Nanobody changes at the surface of a Streptomyces DUF4873 protein

A phenylalanine projects from a helix of the target, a DUF4873 domain-containing protein from Streptomyces, with a tryptophan one turn away and a small loop nearby. The binder is a nanobody (VHH) of 115 residues. All complexes here are modeled, and every outcome is a prediction drawn from them, not a measurement.

Target: MTTYDGPATVTAGGTEYEVTARLTSTSTEWYGSLDVPDGEAAWAIFNTDDHTLRIGDREASFVAQGAGTDMDIQGSGRPPFGS

Starting binder: EVQLVESGGGLVQAGESLRLSCAASGSISPKYVIGWYRQPPGKQREGVAAIDSDDIIQYAESVKGRFAISKANAKNTVYLQMNSLRPEDTAVYYCKVAQRISIYWGQGTQVTVSS

The two are predicted to dock like this:
Amino acid sequence: MTTYDGPATVTAGGTEYEVTARLTSTSTEWYGSLDVPDGEAAWAIFNTDDHTLRIGDREASFVAQGAGTDMDIQGSGRPPFGS
Amino acid sequence: EVQLVESGGGLVQAGESLRLSCAASGSISPKYVIGWYRQPPGKQREGVAAIDSDDIIQYAESVKGRFAISKANAKNTVYLQMNSLRPEDTAVYYCKVAQRISIYWGQGTQVTVSS
Repeated sequence: MTTYDGPATVTAGGTEYEVTARLTSTSTEWYGSLDVPDGEAAWAIFNTDDHTLRIGDREASFVAQGAGTDMDIQGSGRPPFGS
Repeated sequence: EVQLVESGGGLVQAGESLRLSCAASGSISPKYVIGWYRQPPGKQREGVAAIDSDDIIQYAESVKGRFAISKANAKNTVYLQMNSLRPEDTAVYYCKVAQRISIYWGQGTQVTVSS
């Protein structure tokens, strides 16, 4: 079980958004929450079906599970953090 | 799995109201977001309103003050109350649910607003 708490970049609809991520990774999944800078950014992320989260040089897809600036997410595939 | 059925669409005159319903069936997660999207004729689908499992609500700027999203948890149903309708609100309206790693879409309901 690995965690990440720090800056991340969301790409949604071809636009990048700087967020703060609080993430957990297990052997089978990764998930957590994003602190999104404002409601306009949160709406833009929600309004797009394809999202990626980048931490350093690693990217992964996720599903947004919230509509607000404290946005829960469920990751797809390998996490963009940890080893 | 989740299945979504939209209803309540129709033909109305500008200034009138409609209420759309999105009935969800299947396995509903404790964490989710449900939203309404619309596709105007010849245009891309765009977001209209969203409500999440914590009752946080968001609206597209073009519908604020006119549309209201709500949910009835006992019925697994989300509503979109559309007031002061305009011809530019004409579109197929879709319900979307995002939960866990999955996104589910309804088949859509037509809303036509004549001038």

Numbering runs sequentially along each chain and follows no antibody scheme. At the start, the target's phenylalanine, F46, meets binder V33, Y37 and A50, and its tryptophan, W43, meets binder Q58 and A60. The target loop Q65–G68 faces the binder's CDRs, while target D72 and D49 form salt bridges with binder K31 and K96. Each step changes the template, meaning the best design so far, and is compared with it.

1. What does V33L/Q58I, in CDR1 and CDR2, do to the starting design? Result: it ranks far better and becomes the template. V33 lies against target F46, Q65 and G66, whereas the longer leucine leaves F46 and follows the loop from Q65 to A67. I58 gives up the glutamine's hydrogen bond to the target A67 backbone, but keeps its packing on W43 and A67 and adds F46. Binder D52 and I56 also settle against A67, while R100 loses a backbone hydrogen bond to target Q65. Better nonpolar coverage of the rings and loop probably outweighs the lost bonds, though neither change can be credited alone.

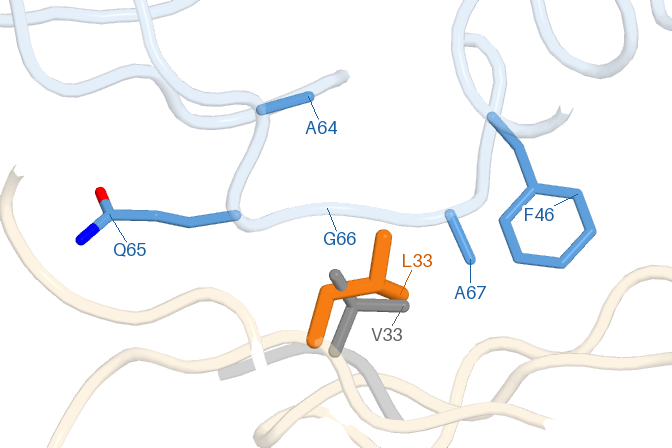
V33L beside target F46 and A64–A67, with the old side chain gray, the new one orange and target residues blue. The close-ups each come from a single predicted structure, whose polar contacts are dashed; the text follows the consensus of the predictions, so the two can differ.

2. How does K31R/D52G, in CDR1 and CDR2, compare? Result: predicted binding is weaker, and the template stays. Arginine keeps the salt bridge to target D72 but not the lysine's packing there. Glycine has no side chain to replace D52, which rests on target G66 and A67 and hydrogen-bonds to the A67 backbone. Binder I56 slips off A67 too. A looser hold on the loop is a likely cause, although R31 may contribute.

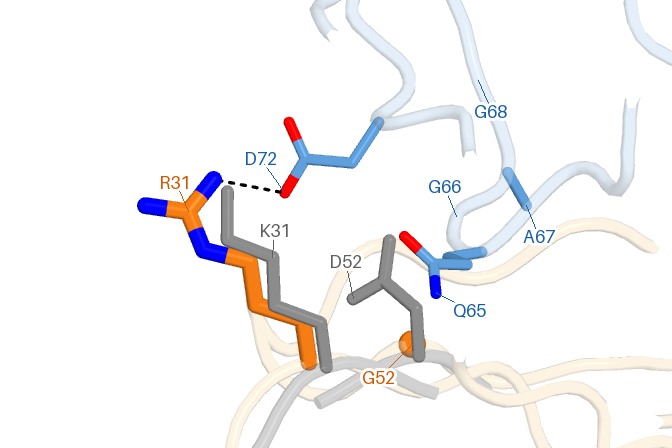
K31R/D52G with target Q65–G68 and D72.

3. What follows from D54W/Q99K, in CDR2 and CDR3? Result: the variant ranks lower and is set aside. Binder D54 sits near the like charge of target D72, and tryptophan removes that pairing while hardly reaching D72. Position 99 only grazes target Q65 with either side chain, and binder I103 gains packing on target V63. These contacts do not explain the loss.

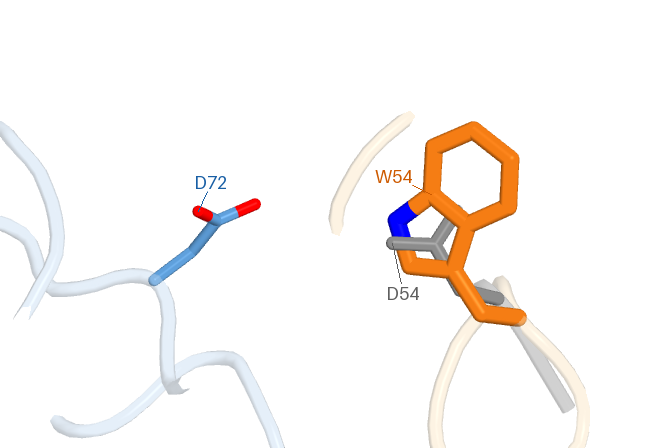
D54W next to target D72.

4. What is the effect of Y32F in CDR1? Result: the ranking is about the same, so the template keeps Y32. Both rings merely brush target Q65, which suggests that the tyrosine hydroxyl does little for the interface.

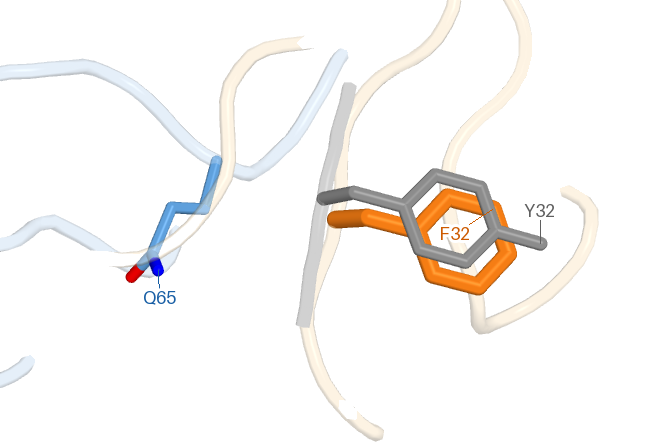
Y32F next to target Q65.

5. How does L33V/I58S, in CDR1 and CDR2, fare? Result: a large predicted loss, and the template stands. Valine returns to target F46 and no longer reaches A67. Serine touches W43 and hydrogen-bonds to the A67 backbone, but lacks the isoleucine's packing on F46 and A67. Binder D52 and I56 lose their packing on A67, which a new contact between binder Y37 and target N47 does not offset. Much of step 1 is undone, again suggesting that nonpolar contact around A67 is worth more than a hydrogen bond from position 58.

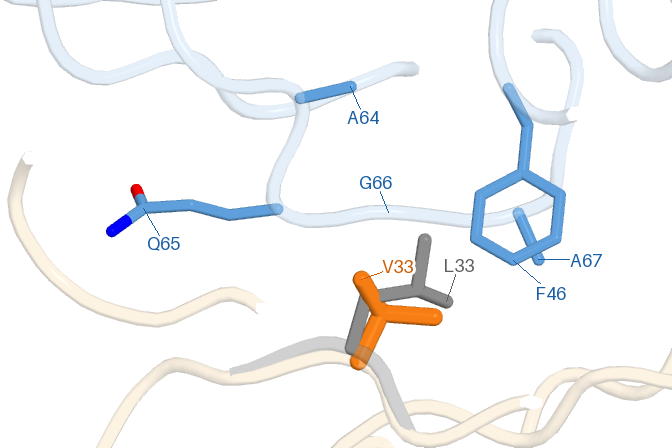
L33V beside target F46 and A64–A67.

6. What happens with Y59P in CDR2? Result: it ranks worse and is dropped. Neither residue does more than skim target W43, but the neighboring binder I58 comes away from target F46. Proline restricts the backbone and has no amide hydrogen, so it may distort the segment that positions I58.

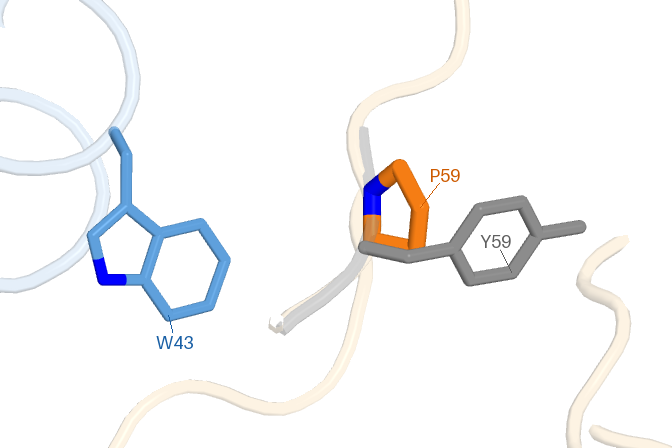
Y59P near target W43.

7. Where does K96S, at the base of CDR3, leave the design? Result: predicted affinity is higher, and this is the new template. The lysine's salt bridge to target D49 disappears, and serine makes no lasting contact with the target. The contacts therefore offer no clear reason for the gain. One possibility is that confining a long, charged side chain here costs more than its salt bridge repays.

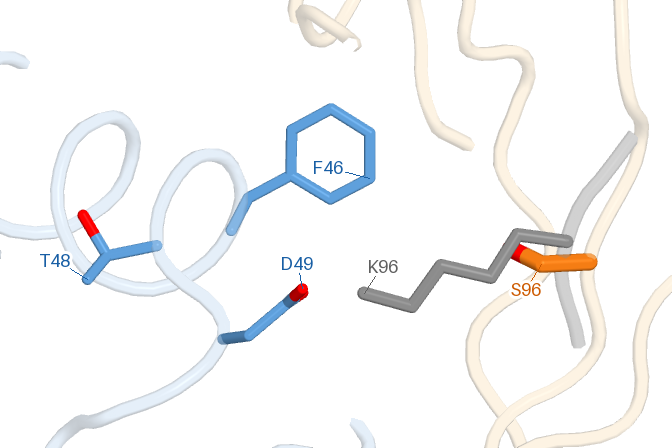
K96S with target F46, T48 and D49.

8. What does G35V in CDR1 do? Result: it ranks far lower, and glycine is kept. G35 scarcely touches target F46. Valine packs against that ring, as binder L33 now does, but binder Y37 loses both its packing on F46 and its hydrogen bond to the F46 backbone. Binder D52 also stops packing on target A67. The glycine seems to leave room for the ring, so filling that room may shift the whole fit.

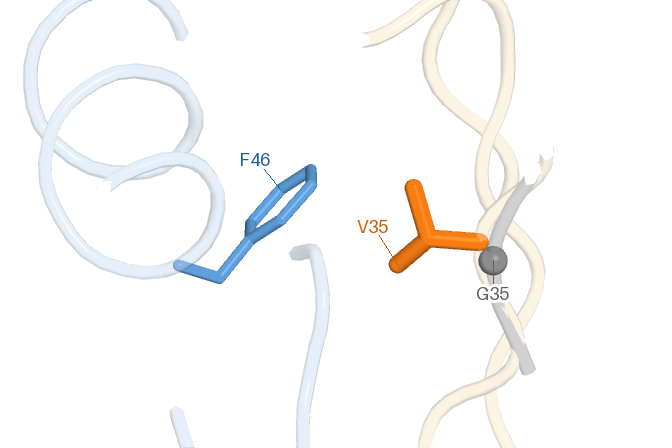
G35V beside target F46.

9. How does I56P in CDR2 compare? Result: a large predicted loss, so I56 remains. Isoleucine packs on target A67, while the proline variant cannot be placed reliably on the target, leaving its contacts unknown. Proline might both remove that packing and bend the stretch of CDR2 that carries D52 and I58.

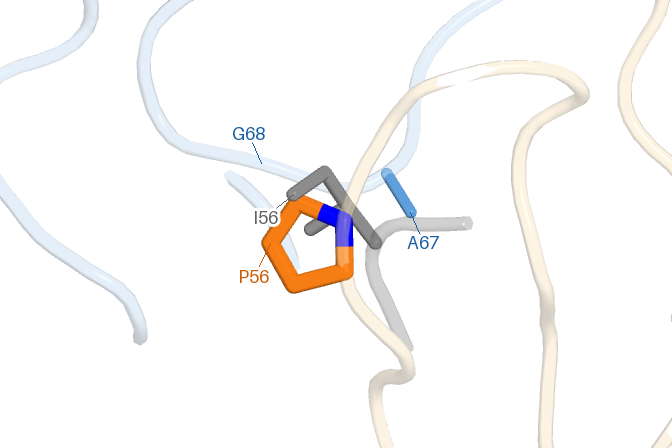
I56P laid onto the earlier design's pose, with target A67 and G68.

10. What follows from I56W/A98L, in CDR2 and CDR3? Result: predicted binding is much weaker, and neither change is kept. In the template, I56 rests on target A67 and A98 lies just within reach of target V63, A64 and Q65. With both enlarged, the binding arrangement is uncertain. Crowding is plausible, but either change could be responsible.

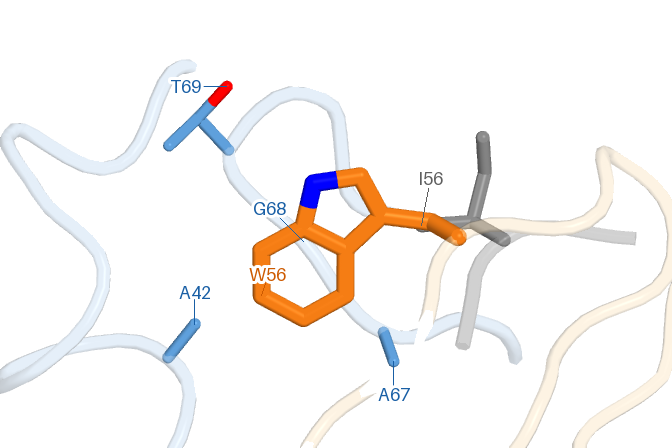
I56W with target A42 and A67–T69.

11. What is the effect of I101R in CDR3? Result: it ranks higher and becomes the template. Isoleucine packs on target Q74. Arginine preserves that packing and adds a hydrogen bond to the backbone of target T28, while binder R100 regains its backbone hydrogen bond to target Q65. Arginine probably suits this polar patch because its long stem can lie along Q74 while its tip donates a bond farther away.

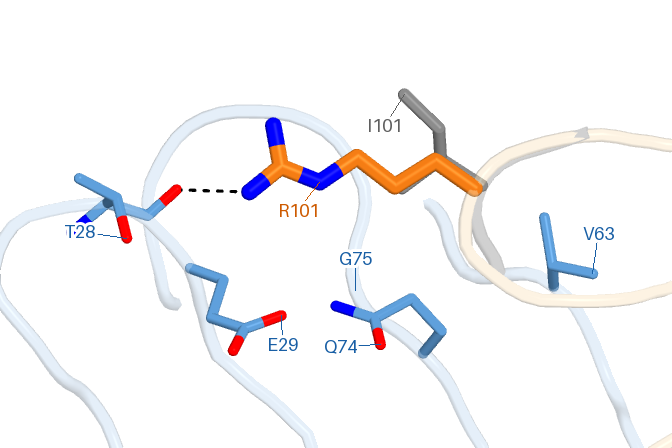
I101R among target T28, E29, V63, Q74 and G75.

12. How does G35S in CDR1 fare? Result: the variant ranks far worse, and the template is unchanged. Serine packs on target F46 where glycine hardly reaches it, with no other contact visibly altered. The contacts alone do not account for so large a drop. Taken with step 8, it suggests that even a small side chain, polar or nonpolar, intrudes on the ring's space.

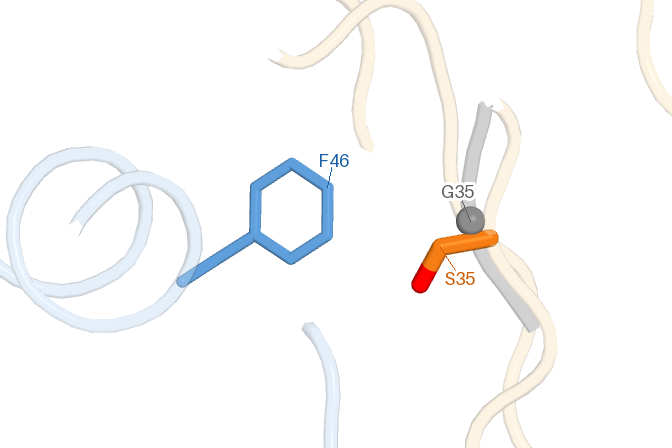
G35S beside target F46.

13. What happens with A50Y in CDR2? Result: predicted affinity is much lower, so alanine stays. The methyl group of A50 packs directly on target F46, and the tyrosine variant yields no dependable model of the complex. A second ring probably cannot fit where a methyl group already touches the target.

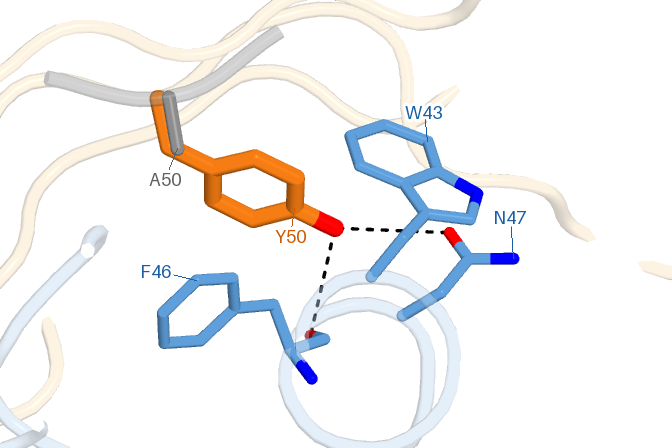
A50Y with target W43, F46 and N47.

14. What does G35E/D52R, in CDR1 and CDR2, do? Result: it ranks far lower and is not carried forward. The variant has no well-defined placement on the target. In the template's arrangement, glutamate would bring bulk and charge beside target F46. Arginine would replace the short aspartate that packs on target G66 and A67 and bonds to the A67 backbone. Either could disrupt the fit, and the pair does not separate them.

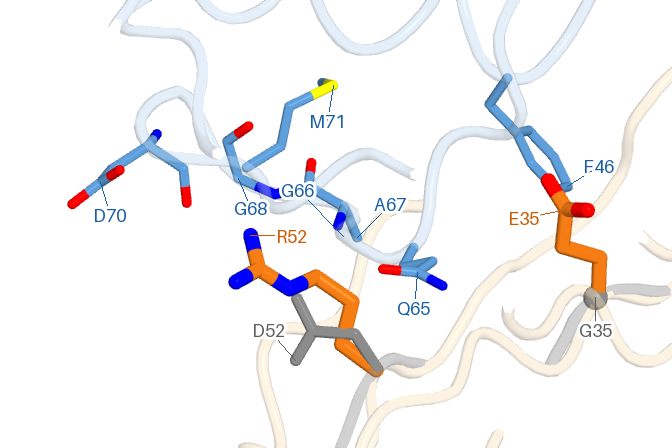
G35E/D52R laid onto the earlier design's pose, with target F46, Q65–G68, D70 and M71.

15. How does Y32S/G35F, both in CDR1, compare? Result: a large predicted loss, and the template holds. Y32 and G35 only lightly touch target Q65 and F46, respectively, yet the variant's position on the target becomes uncertain. F35 is the likelier cause, since smaller side chains there already rank far worse, but S32 is not tested alone.

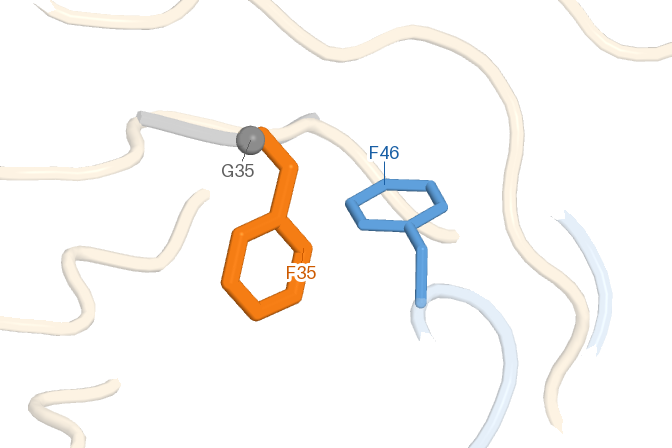
G35F beside target F46.

16. What follows from Y32R in CDR1? Result: predicted binding is essentially unchanged, and Y32 is retained. Arginine, like tyrosine, only grazes target Q65. Binder L33 picks up packing on target F46, while binder R100 loses its backbone hydrogen bond to Q65. Together with step 4, this suggests that position 32 tolerates quite different large side chains.

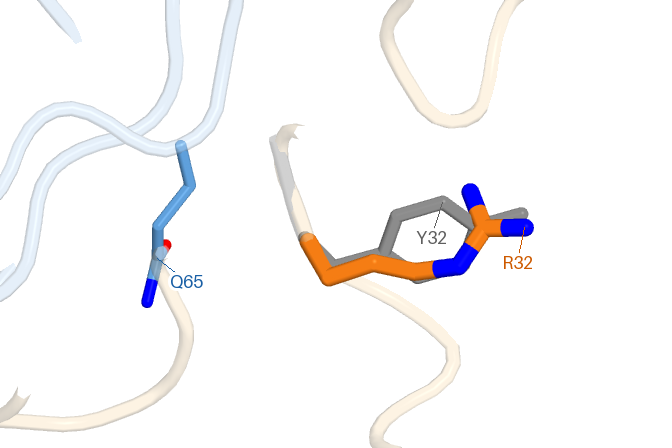
Y32R next to target Q65.

The best design overall is the template from step 11, carrying V33L/Q58I/K96S/I101R. It ranks far better than the start, and its interface is modeled with confidence. In that model, target D49 forms a salt bridge with binder framework residue R45.

Final binder: EVQLVESGGGLVQAGESLRLSCAASGSISPKYLIGWYRQPPGKQREGVAAIDSDDIIIYAESVKGRFAISKANAKNTVYLQMNSLRPEDTAVYYCSVAQRRSIYWGQGTQVTVSS

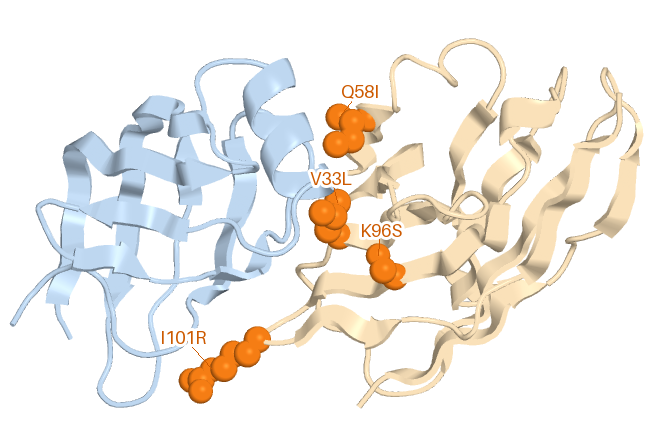
The whole final complex, with the target pale blue, the binder pale orange and the side chains that differ from the start as orange spheres.

The predictions favor a binder that makes room for target F46 and covers the neighboring W43 and Q65–A67 loop. Around F46, that means glycine at binder position 35, a small alanine at 50, and Y37 packing on the ring and bonding to the backbone. The aliphatic pair L33 and I58, supported by I56, covers the loop and both rings, while the short, polar D52 bonds to the A67 backbone.

Toward the edges, the predictions favor arginine at binder position 101, reaching target Q74 and T28, and serine over lysine at 96. Binder K31 keeps its salt bridge with target D72, and framework G47 and A60 meet target N47 and W43, though none of these three is tested alone. Binder position 32 offers some freedom. The changes to avoid are any side chain at 35, bulk at 50, proline at 56 or 59, and a short valine at 33 combined with a polar residue at 58.